Designing a minibinder against the UPF0291 protein SAMN02745221_02110

A protein surface that mixes hydrocarbon with charge poses two problems at once. A binder has to cover the nonpolar side chains closely, yet leave the neighboring charges with access to water or to a suitable partner. The largely helical site on the UPF0291 protein SAMN02745221_02110, from Bacillota, was a surface of this kind, and the binder was an 82-residue protein with three helices. All structures and outcomes described here were computed, and no affinity was measured.

Target sequence: MADNNQPAGISEEKINRINELVRKKKTIGLTEEELKEQKELYAEFLSNIRKQVEVQLYAAGFTKKPKN

Starting binder sequence: SDEEYLRELEKRLSSLMKRLFKRMSPDYVEEIRDEFRDMIRRKLASAAAAGRPIVKSDLEDEIADEVLDFIDRLEEKVAAMQ

In silico complex, binder last:
Amino acid sequence: MADNNQPAGISEEKINRINELVRKKKTIGLTEEELKEQKELYAEFLSNIRKQVEVQLYAAGFTKKPKN
Amino acid sequence: SDEEYLRELEKRLSSLMKRLFKRMSPDYVEEIRDEFRDMIRRKLASAAAAGRPIVKSDLEDEIADEVLDFIDRLEEKVAAMQ
Repeated sequence: MADNNQPAGISEEKINRINELVRKKKTIGLTEEELKEQKELYAEFLSNIRKQVEVQLYAAGFTKKPKN
Repeated sequence: SDEEYLRELEKRLSSLMKRLFKRMSPDYVEEIRDEFRDMIRRKLASAAAAGRPIVKSDLEDEIADEVLDFIDRLEEKVAAMQ
């Protein structure tokens, strides 16, 4: 089954890794490499959120102006 | 009424937050959700206190800008991480 109806997003694997790093940081801490990985994954996640925000704001009814 | 509109607007914004972050661990989302809620509540309280009727389209445009600015601030926090 193809789920290509939505704008490009961050992969489920990257989401799972972000969640794993969050848990590890709160328990035993992260290595320097893991901190760098977390920063990069957060940046990619938030970049994808920014791309979706205009669509989501329109879908939630917060603007009447056409989106790009 | 304006009060009813503002309550419904807050509900819609809470739903937006839930959709944007629904795949994320609560441990990651909890602080972000609290900050978003505080930002929205301050914006809506300011609109309620303005002493004039609410122009819905103007307020909703301002809120859209605030949401985008909120995302900017999250990105800045990430850029500042060690």

In the starting model, the binder's first helix lay along target F45, I49, Q56, L57 and F62. The following loop and second helix met target I15, I18, N19, K26, Y42 and F45, while the third helix and tail reached Q38, K39, Y42, L46, R50 and F62. In each trial, a script made a pair of mutations in the best binder so far, called the baseline.

Trial 1. The first mutations, L68F and E75I, were both in the third helix. Binder L68 had only grazed target R50 and V53, whereas E75 had rested against target L46 and formed a salt bridge with R50. The variant came out ahead in the prediction and became the baseline. F68 lay against target R50, V53, E54 and L57, and I75 kept the L46 contact without the salt bridge. Elsewhere, binder D61 gained a hydrogen bond to target T63. The broad ring probably covered surface that leucine had left open, and isoleucine was a natural neighbor for a leucine, but their contributions could not be separated.

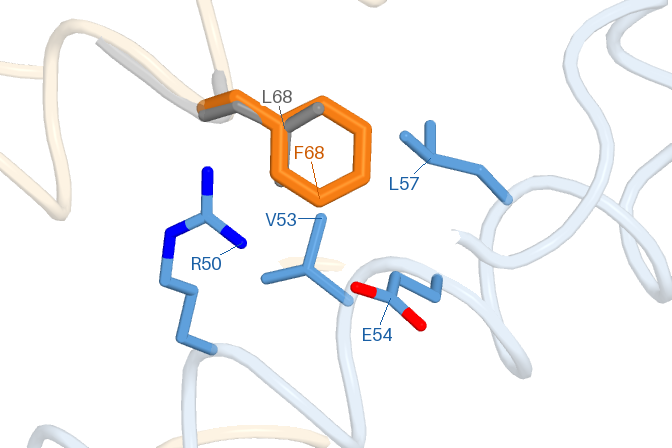
L68F beside target R50, V53, E54 and L57, with the old side chain in gray, the new one in orange and target residues in blue. Here and below, any dashes link polar atoms that lie close in one sampled model; some don't hold up in repeat predictions, and the text doesn't count them.

Trial 2. D65S and A79R altered an aspartate that had paired with target K64 and an alanine whose backbone had hydrogen-bonded to target K39. This design came out behind the baseline. S65 had no lasting contact with the target, and R79 merely retained the backbone bond. The lost salt bridge may have mattered, as may the positive charge placed near a target lysine.

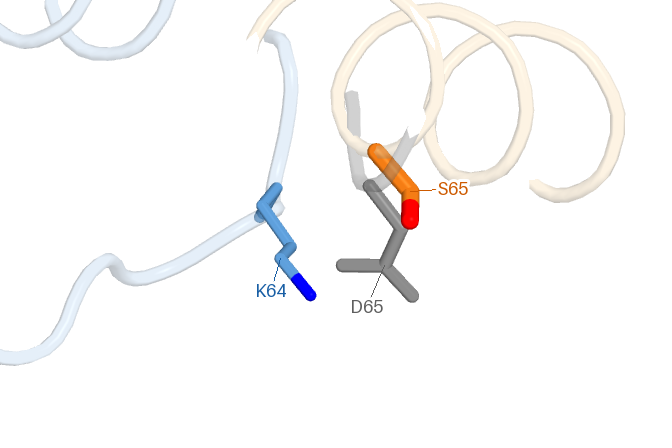
D65S with target K64.

Trial 3. L20A was combined with R23E. Binder L20, in the first helix, had nestled against target I49, Q52 and V53, while R23, in the loop, had lain on target I15 and made a backbone hydrogen bond to N19. The prediction put the pair far behind. A20 reached only I49, and E23 kept the I15 contact but lost the hydrogen bond. Binder F21 also parted from target L46. Thinner nonpolar packing and a disturbed loop were both plausible causes.

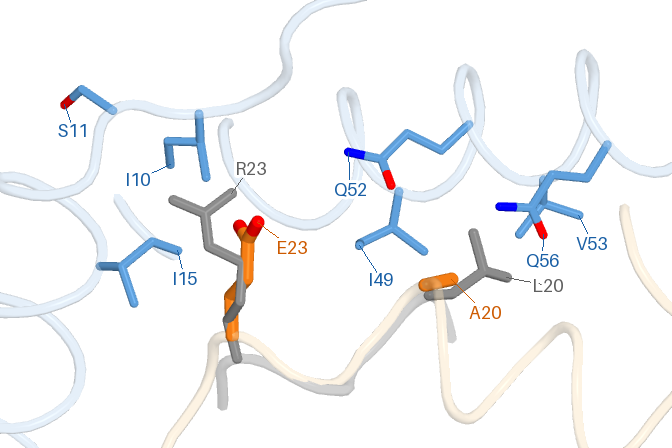
R23E and L20A among target I10, I15, I49, Q52 and V53.

Trial 4. L20V shortened the same leucine that met target I49, Q52 and V53, and D72F replaced a third-helix aspartate that formed a salt bridge with target R50. The variant came out far behind, and it could not be placed reliably on the target, so its contacts were unknown. Valine has less reach than leucine and is less comfortable in a helix, while phenylalanine cannot balance an arginine's charge. Either shortcoming might have been responsible.

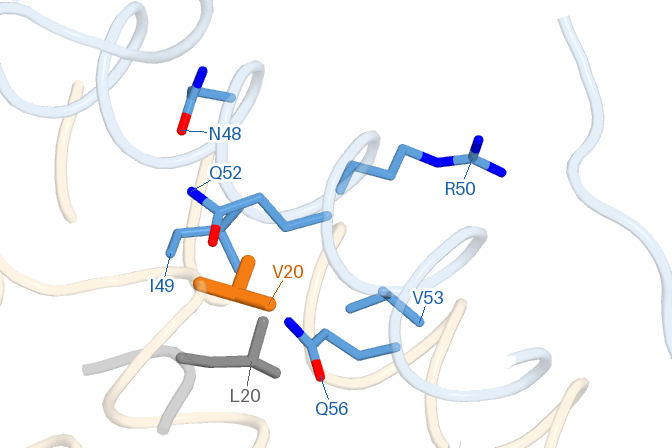
L20V, overlaid on the baseline pose, near target I49, Q52, V53 and Q56.

Trial 5. Next came L9F, in the first helix, and S57Q, in the third. Binder L9 had leaned on target F62, and binder S57 had just brushed target T63. In the prediction, this combination fell behind. F9 still met F62, and Q57 made only a glancing contact with target K64. Binder L20 lost target V53, and the bond from binder D61 to target T63 disappeared. The larger side chains had found no substantial new surface and may have nudged their neighbors out of place.

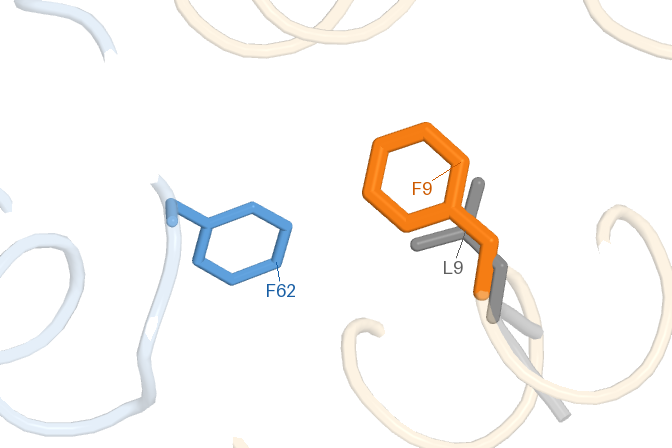
L9F next to target F62.

Trial 6. R23I and D27Q changed the loop and the start of the second helix. Binder R23 had touched target I15 and bonded through its backbone to N19, and D27 had formed a salt bridge with target K26. The result was far behind the baseline, with no dependable model of the complex. Neutral glutamine could not have kept the salt bridge, and a branched isoleucine may have suited the loop poorly. Both replacements of R23 had now accompanied large setbacks, though neither was tested alone.

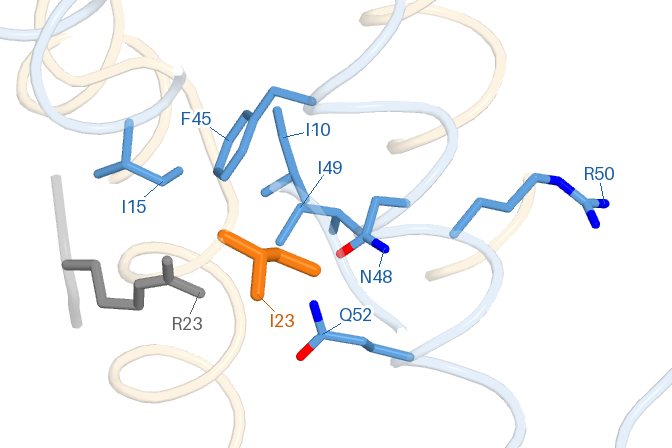
R23I, overlaid on the baseline pose, with target I10, I15, F45 and I49 among the residues drawn.

Trial 7. A64V and A79M enlarged two alanines of the third helix. Binder A64 had sat against target K64, and the backbone of A79 had bonded to target K39. The variant came out behind. V64 met target L57 instead of K64, M79 added nothing to the backbone bond, and binder D61 lost its bond to target T63. Since an uncharged residue at 79 had also accompanied a setback, charge repulsion could not be a general explanation there. Alanine's small size and preference for helices may have been useful at either position.

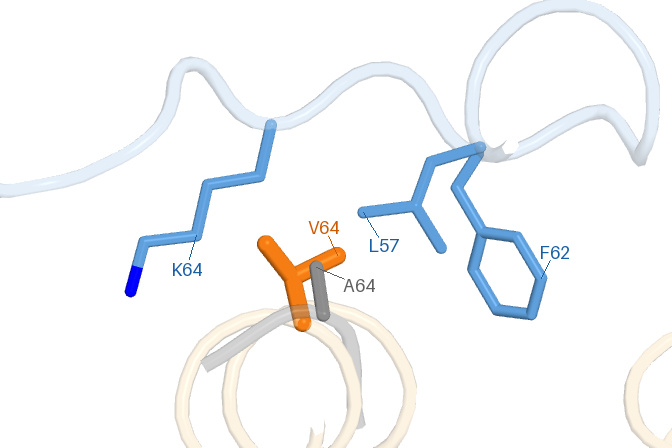
A64V near target L57, F62 and K64.

Trial 8. L20A was paired this time with F68S. Binder L20 had covered target I49, Q52 and V53, and F68 had covered target R50, V53, E54 and L57. The design trailed the baseline in the prediction. A20 only skimmed target F45 and I49, and S68 only skimmed R50. The binder shifted, bringing its L16 against target Q52 and V53 while its L9 and F21 lost contacts. Removing bulk from both sides of target V53 probably left a gap that the shift could not make good.

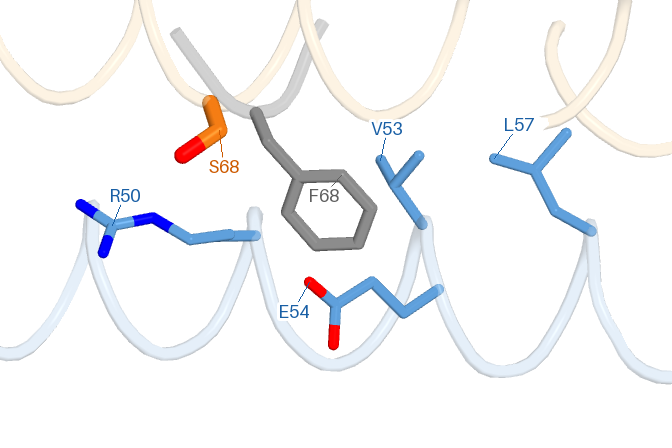
F68S facing target R50, V53, E54 and L57.

Trial 9. S14L changed a first-helix serine that had no consistent target contact, and V78A trimmed a third-helix valine that had touched target K39, Y42 and A43. This variant came out ahead, and both mutations were carried forward. L14 made no lasting contact either, A78 retained only Y42, and binder L20 lost target V53. The contacts therefore did not explain the gain. Both new residues favor helices more than those they replaced, so a steadier binder fold was one possibility.

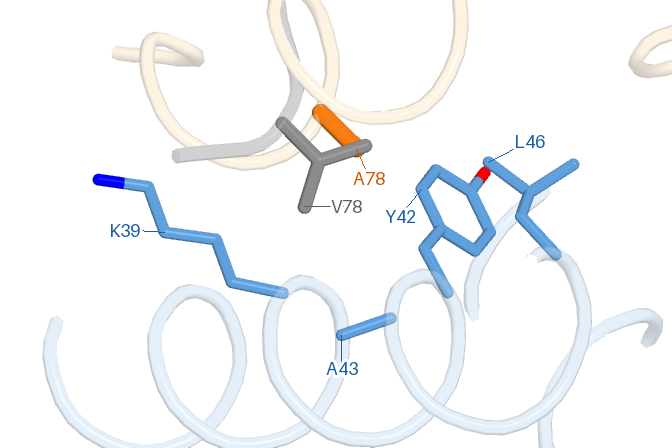
V78A beside target K39, Y42, A43 and L46.

Trial 10. F68L restored the original leucine, and A79K accompanied it. The F68 ring had spanned target R50, V53, E54 and L57, while A79 now only grazed target K39. The prediction placed the variant behind. L68 no longer reached L57, although binder V67 moved against it, and K79 made only faint contacts with target K39 and A43. Binder R12 also lost a hydrogen bond to the backbone of target A60. Leucine's smaller footprint was a likely factor, but enlarging A79 could also have contributed.

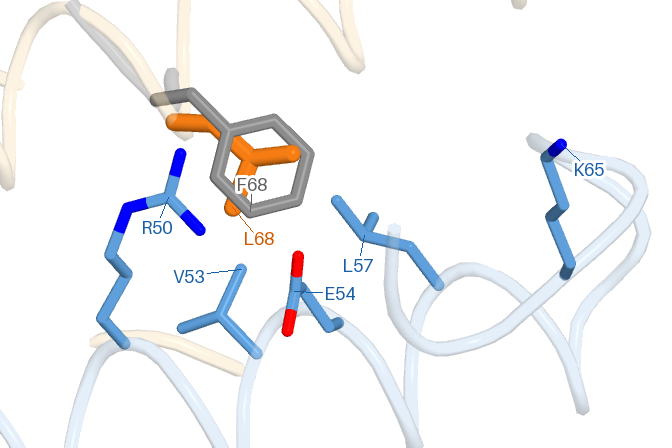
F68L with target R50, V53, E54, L57 and K65.

Trial 11. R19K and Q82G affected the first helix and the last residue. Binder R19 had lightly touched target Q56, and Q82 had lightly touched target K25 and L35. The pair came out far behind. K19 still grazed Q56, and G82 had no regular contact. Such small differences did not account for so large a drop. Lysine offers fewer hydrogen-bonding options than arginine, and glycine loosens a chain, but neither explanation was established.

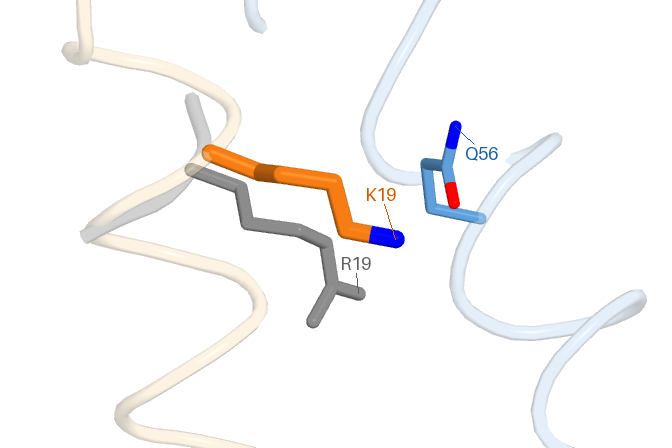
R19K near target Q56.

Trial 12. M24I was made together with D61S. Binder M24, in the loop, had sat against the hydrophobic cluster of target I15, I18 and F45, and D61 by now only brushed target F62 and T63. The design came out ahead in the prediction and became the new baseline. I24 met the same cluster, and S61 grazed F62. Binder S25 shifted its packing from target N19 to V22, and I71 gained target V53, although R12 lost its bond to target A60. The stiffer isoleucine may have seated the loop better, or the aspartate may have been an unhelpful charge near nonpolar surface.

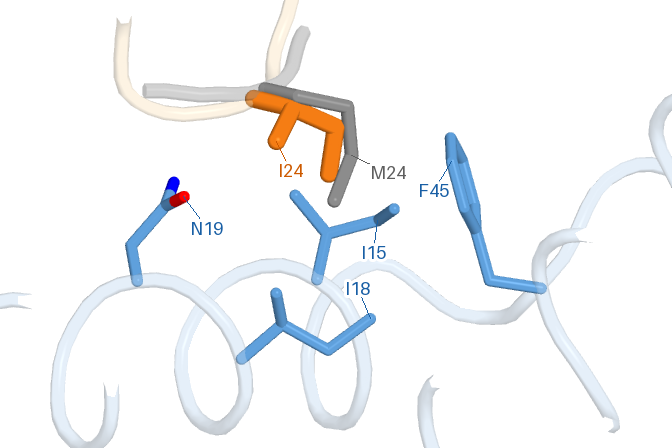
M24I against target I15, I18, N19 and F45.

Trial 13. F68L and I71L changed neighbors on one face of the third helix. Both old residues had contacted target R50 and V53, with F68 also reaching E54 and L57. This variant finished far behind. L71 kept its partners, but L68 held only R50 and E54. New contacts from binder S61 and A64 to the target loop around F62 did not compensate. Poorer coverage of target V53 and L57 probably hurt, and the altered branching at 71 may have compounded it.

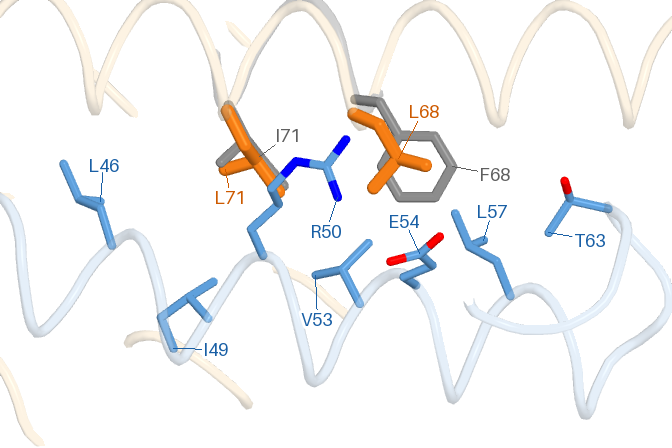
F68L and I71L near target L46, I49, R50, V53, E54 and L57.

Trial 14. A64M and D65E lengthened adjacent side chains. Binder A64 had been in marginal contact with target L57, F62 and T63, and D65 no longer had a consistent partner. The variant came out behind. M64 pressed against target L57, Y58, F62 and K64, and E65 stayed unengaged. Salt bridges appeared from binder R23 to target E12 and from binder D58 to target K65, but F68 lost target L57. Like valine before it, methionine at 64 reached L57 without an overall benefit, and here it may have competed with the ring.

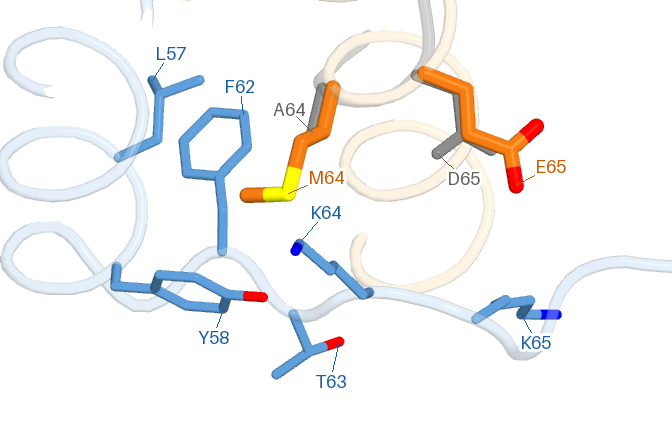
A64M and D65E by target L57, Y58, F62, T63, K64 and K65.

Trial 15. S15R replaced a first-helix serine without a regular target partner, and F68L removed the ring lying across target R50, V53, E54 and L57. The prediction left this design behind the baseline. R15 found no partner, L68 fell short of L57, and binder I71 lost target V53. Because all the changed contacts lay around position 68, the loss of the ring was the likelier cause.

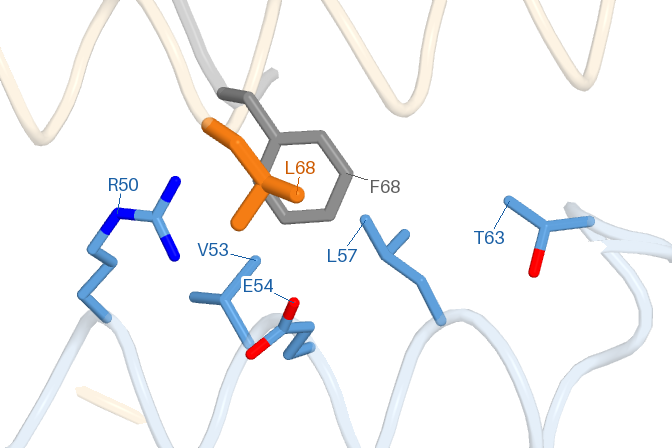
F68L beside target R50, V53, E54, L57 and T63.

Trial 16. V67I enlarged a valine that had skimmed target V53 and L57, while F68L shrank its neighbor, which had covered those residues along with R50 and E54. The combination came out behind. I67 took up the L57 contact, and L68 kept R50, V53 and E54. Sharing the same partners between aliphatic side chains was apparently no substitute for the flat face of a ring.

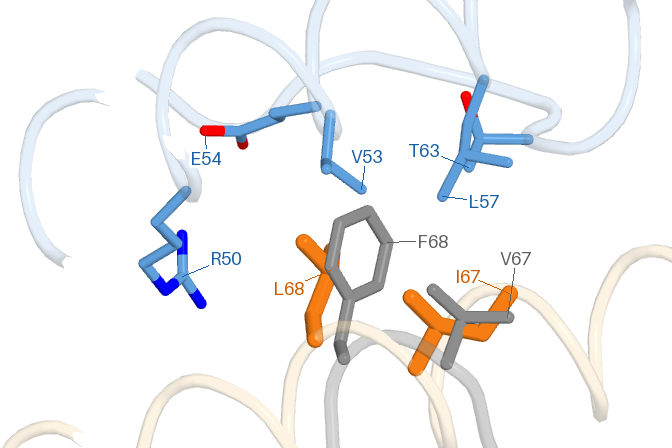
F68L and V67I opposite target R50, V53, E54 and L57.

Trial 17. L16N and L74T introduced polar side chains into the first and third helices. Binder L16 had rested on target Q56, and L74 on target L46. The variant came out far behind, and its position on the target was too uncertain to read. Both mutations removed hydrocarbon from the interface and lowered helix propensity, so they may have harmed the packing, the fold or both.

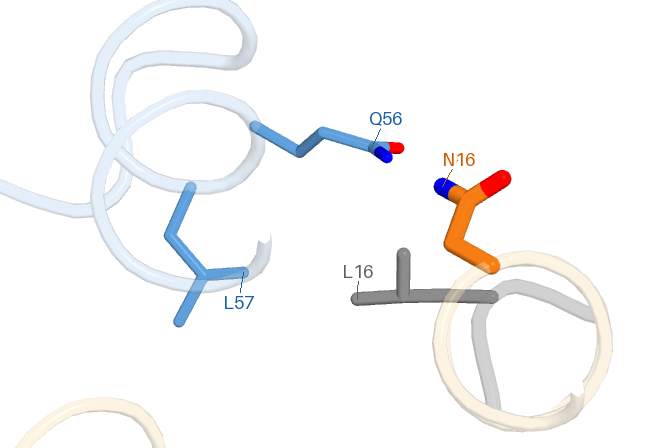
L16N, overlaid on the baseline pose, near target Q56 and L57.

Trial 18. Y28L and F68L exchanged aromatic residues for leucines. Binder Y28, in the second helix, had lain against target Y42 and F45, and F68 against target R50, V53, E54 and L57. The design came out far behind in the prediction. L28 lost F45 and L68 lost L57, despite new contacts from binder S61 and A64 to target F62. The drop exceeded that in most other F68L variants, suggesting that the tyrosine's ring mattered too.

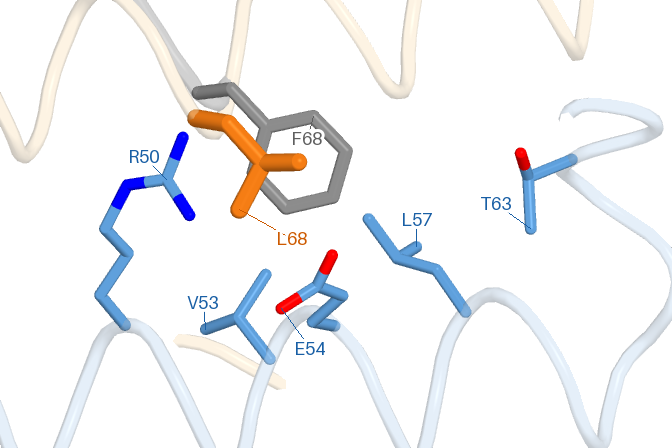
F68L alongside target R50, V53, E54 and L57.

The best design was that of trial 12, carrying S14L, M24I, D61S, L68F, E75I and V78A. It came out far ahead of the starting binder in the prediction, and its interface was modelled with confidence.

Final binder sequence: SDEEYLRELEKRLLSLMKRLFKRISPDYVEEIRDEFRDMIRRKLASAAAAGRPIVKSDLESEIADEVFDFIDRLIEKAAAMQ

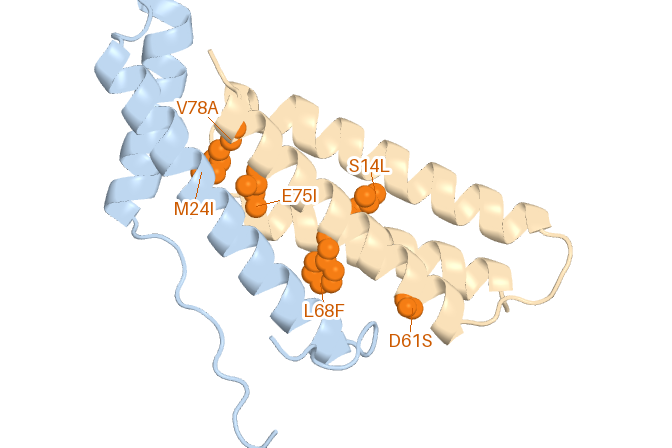
The final complex, with the target in pale blue, the binder in pale orange and side chains that differ from the start as orange spheres.

What the predictions favored against this target was close nonpolar coverage, bordered by polar contacts. The best-supported feature was an aromatic ring at binder position 68, spanning target R50, V53, E54 and L57. Around it, the favored design used aliphatic residues at binder 16, 20, 71, 74 and 75 against target L46, I49, R50, Q52, V53 and Q56, and aromatic F21 and Y28 against the patch around target Y42 and F45. Binder I24 filled the cluster of target I15, I18 and F45, L9 and L13 covered target F62, and M81 lay against target Q38, K39 and Y42. The polar links ran from binder D27 to target K26, D72 to R50, R19 to Q56, and the backbone of R23 and S25 to N19.

Because mutations came in pairs, advice on any single position remains an inference. With that caution, the predictions favored keeping binder R19, R23, D27 and D72, and small residues at 64, 78 and 79. They disfavored shrinking L20, giving up the rings at 28 and 68, making L16 and L74 polar, and adding bulk merely to touch more of the target.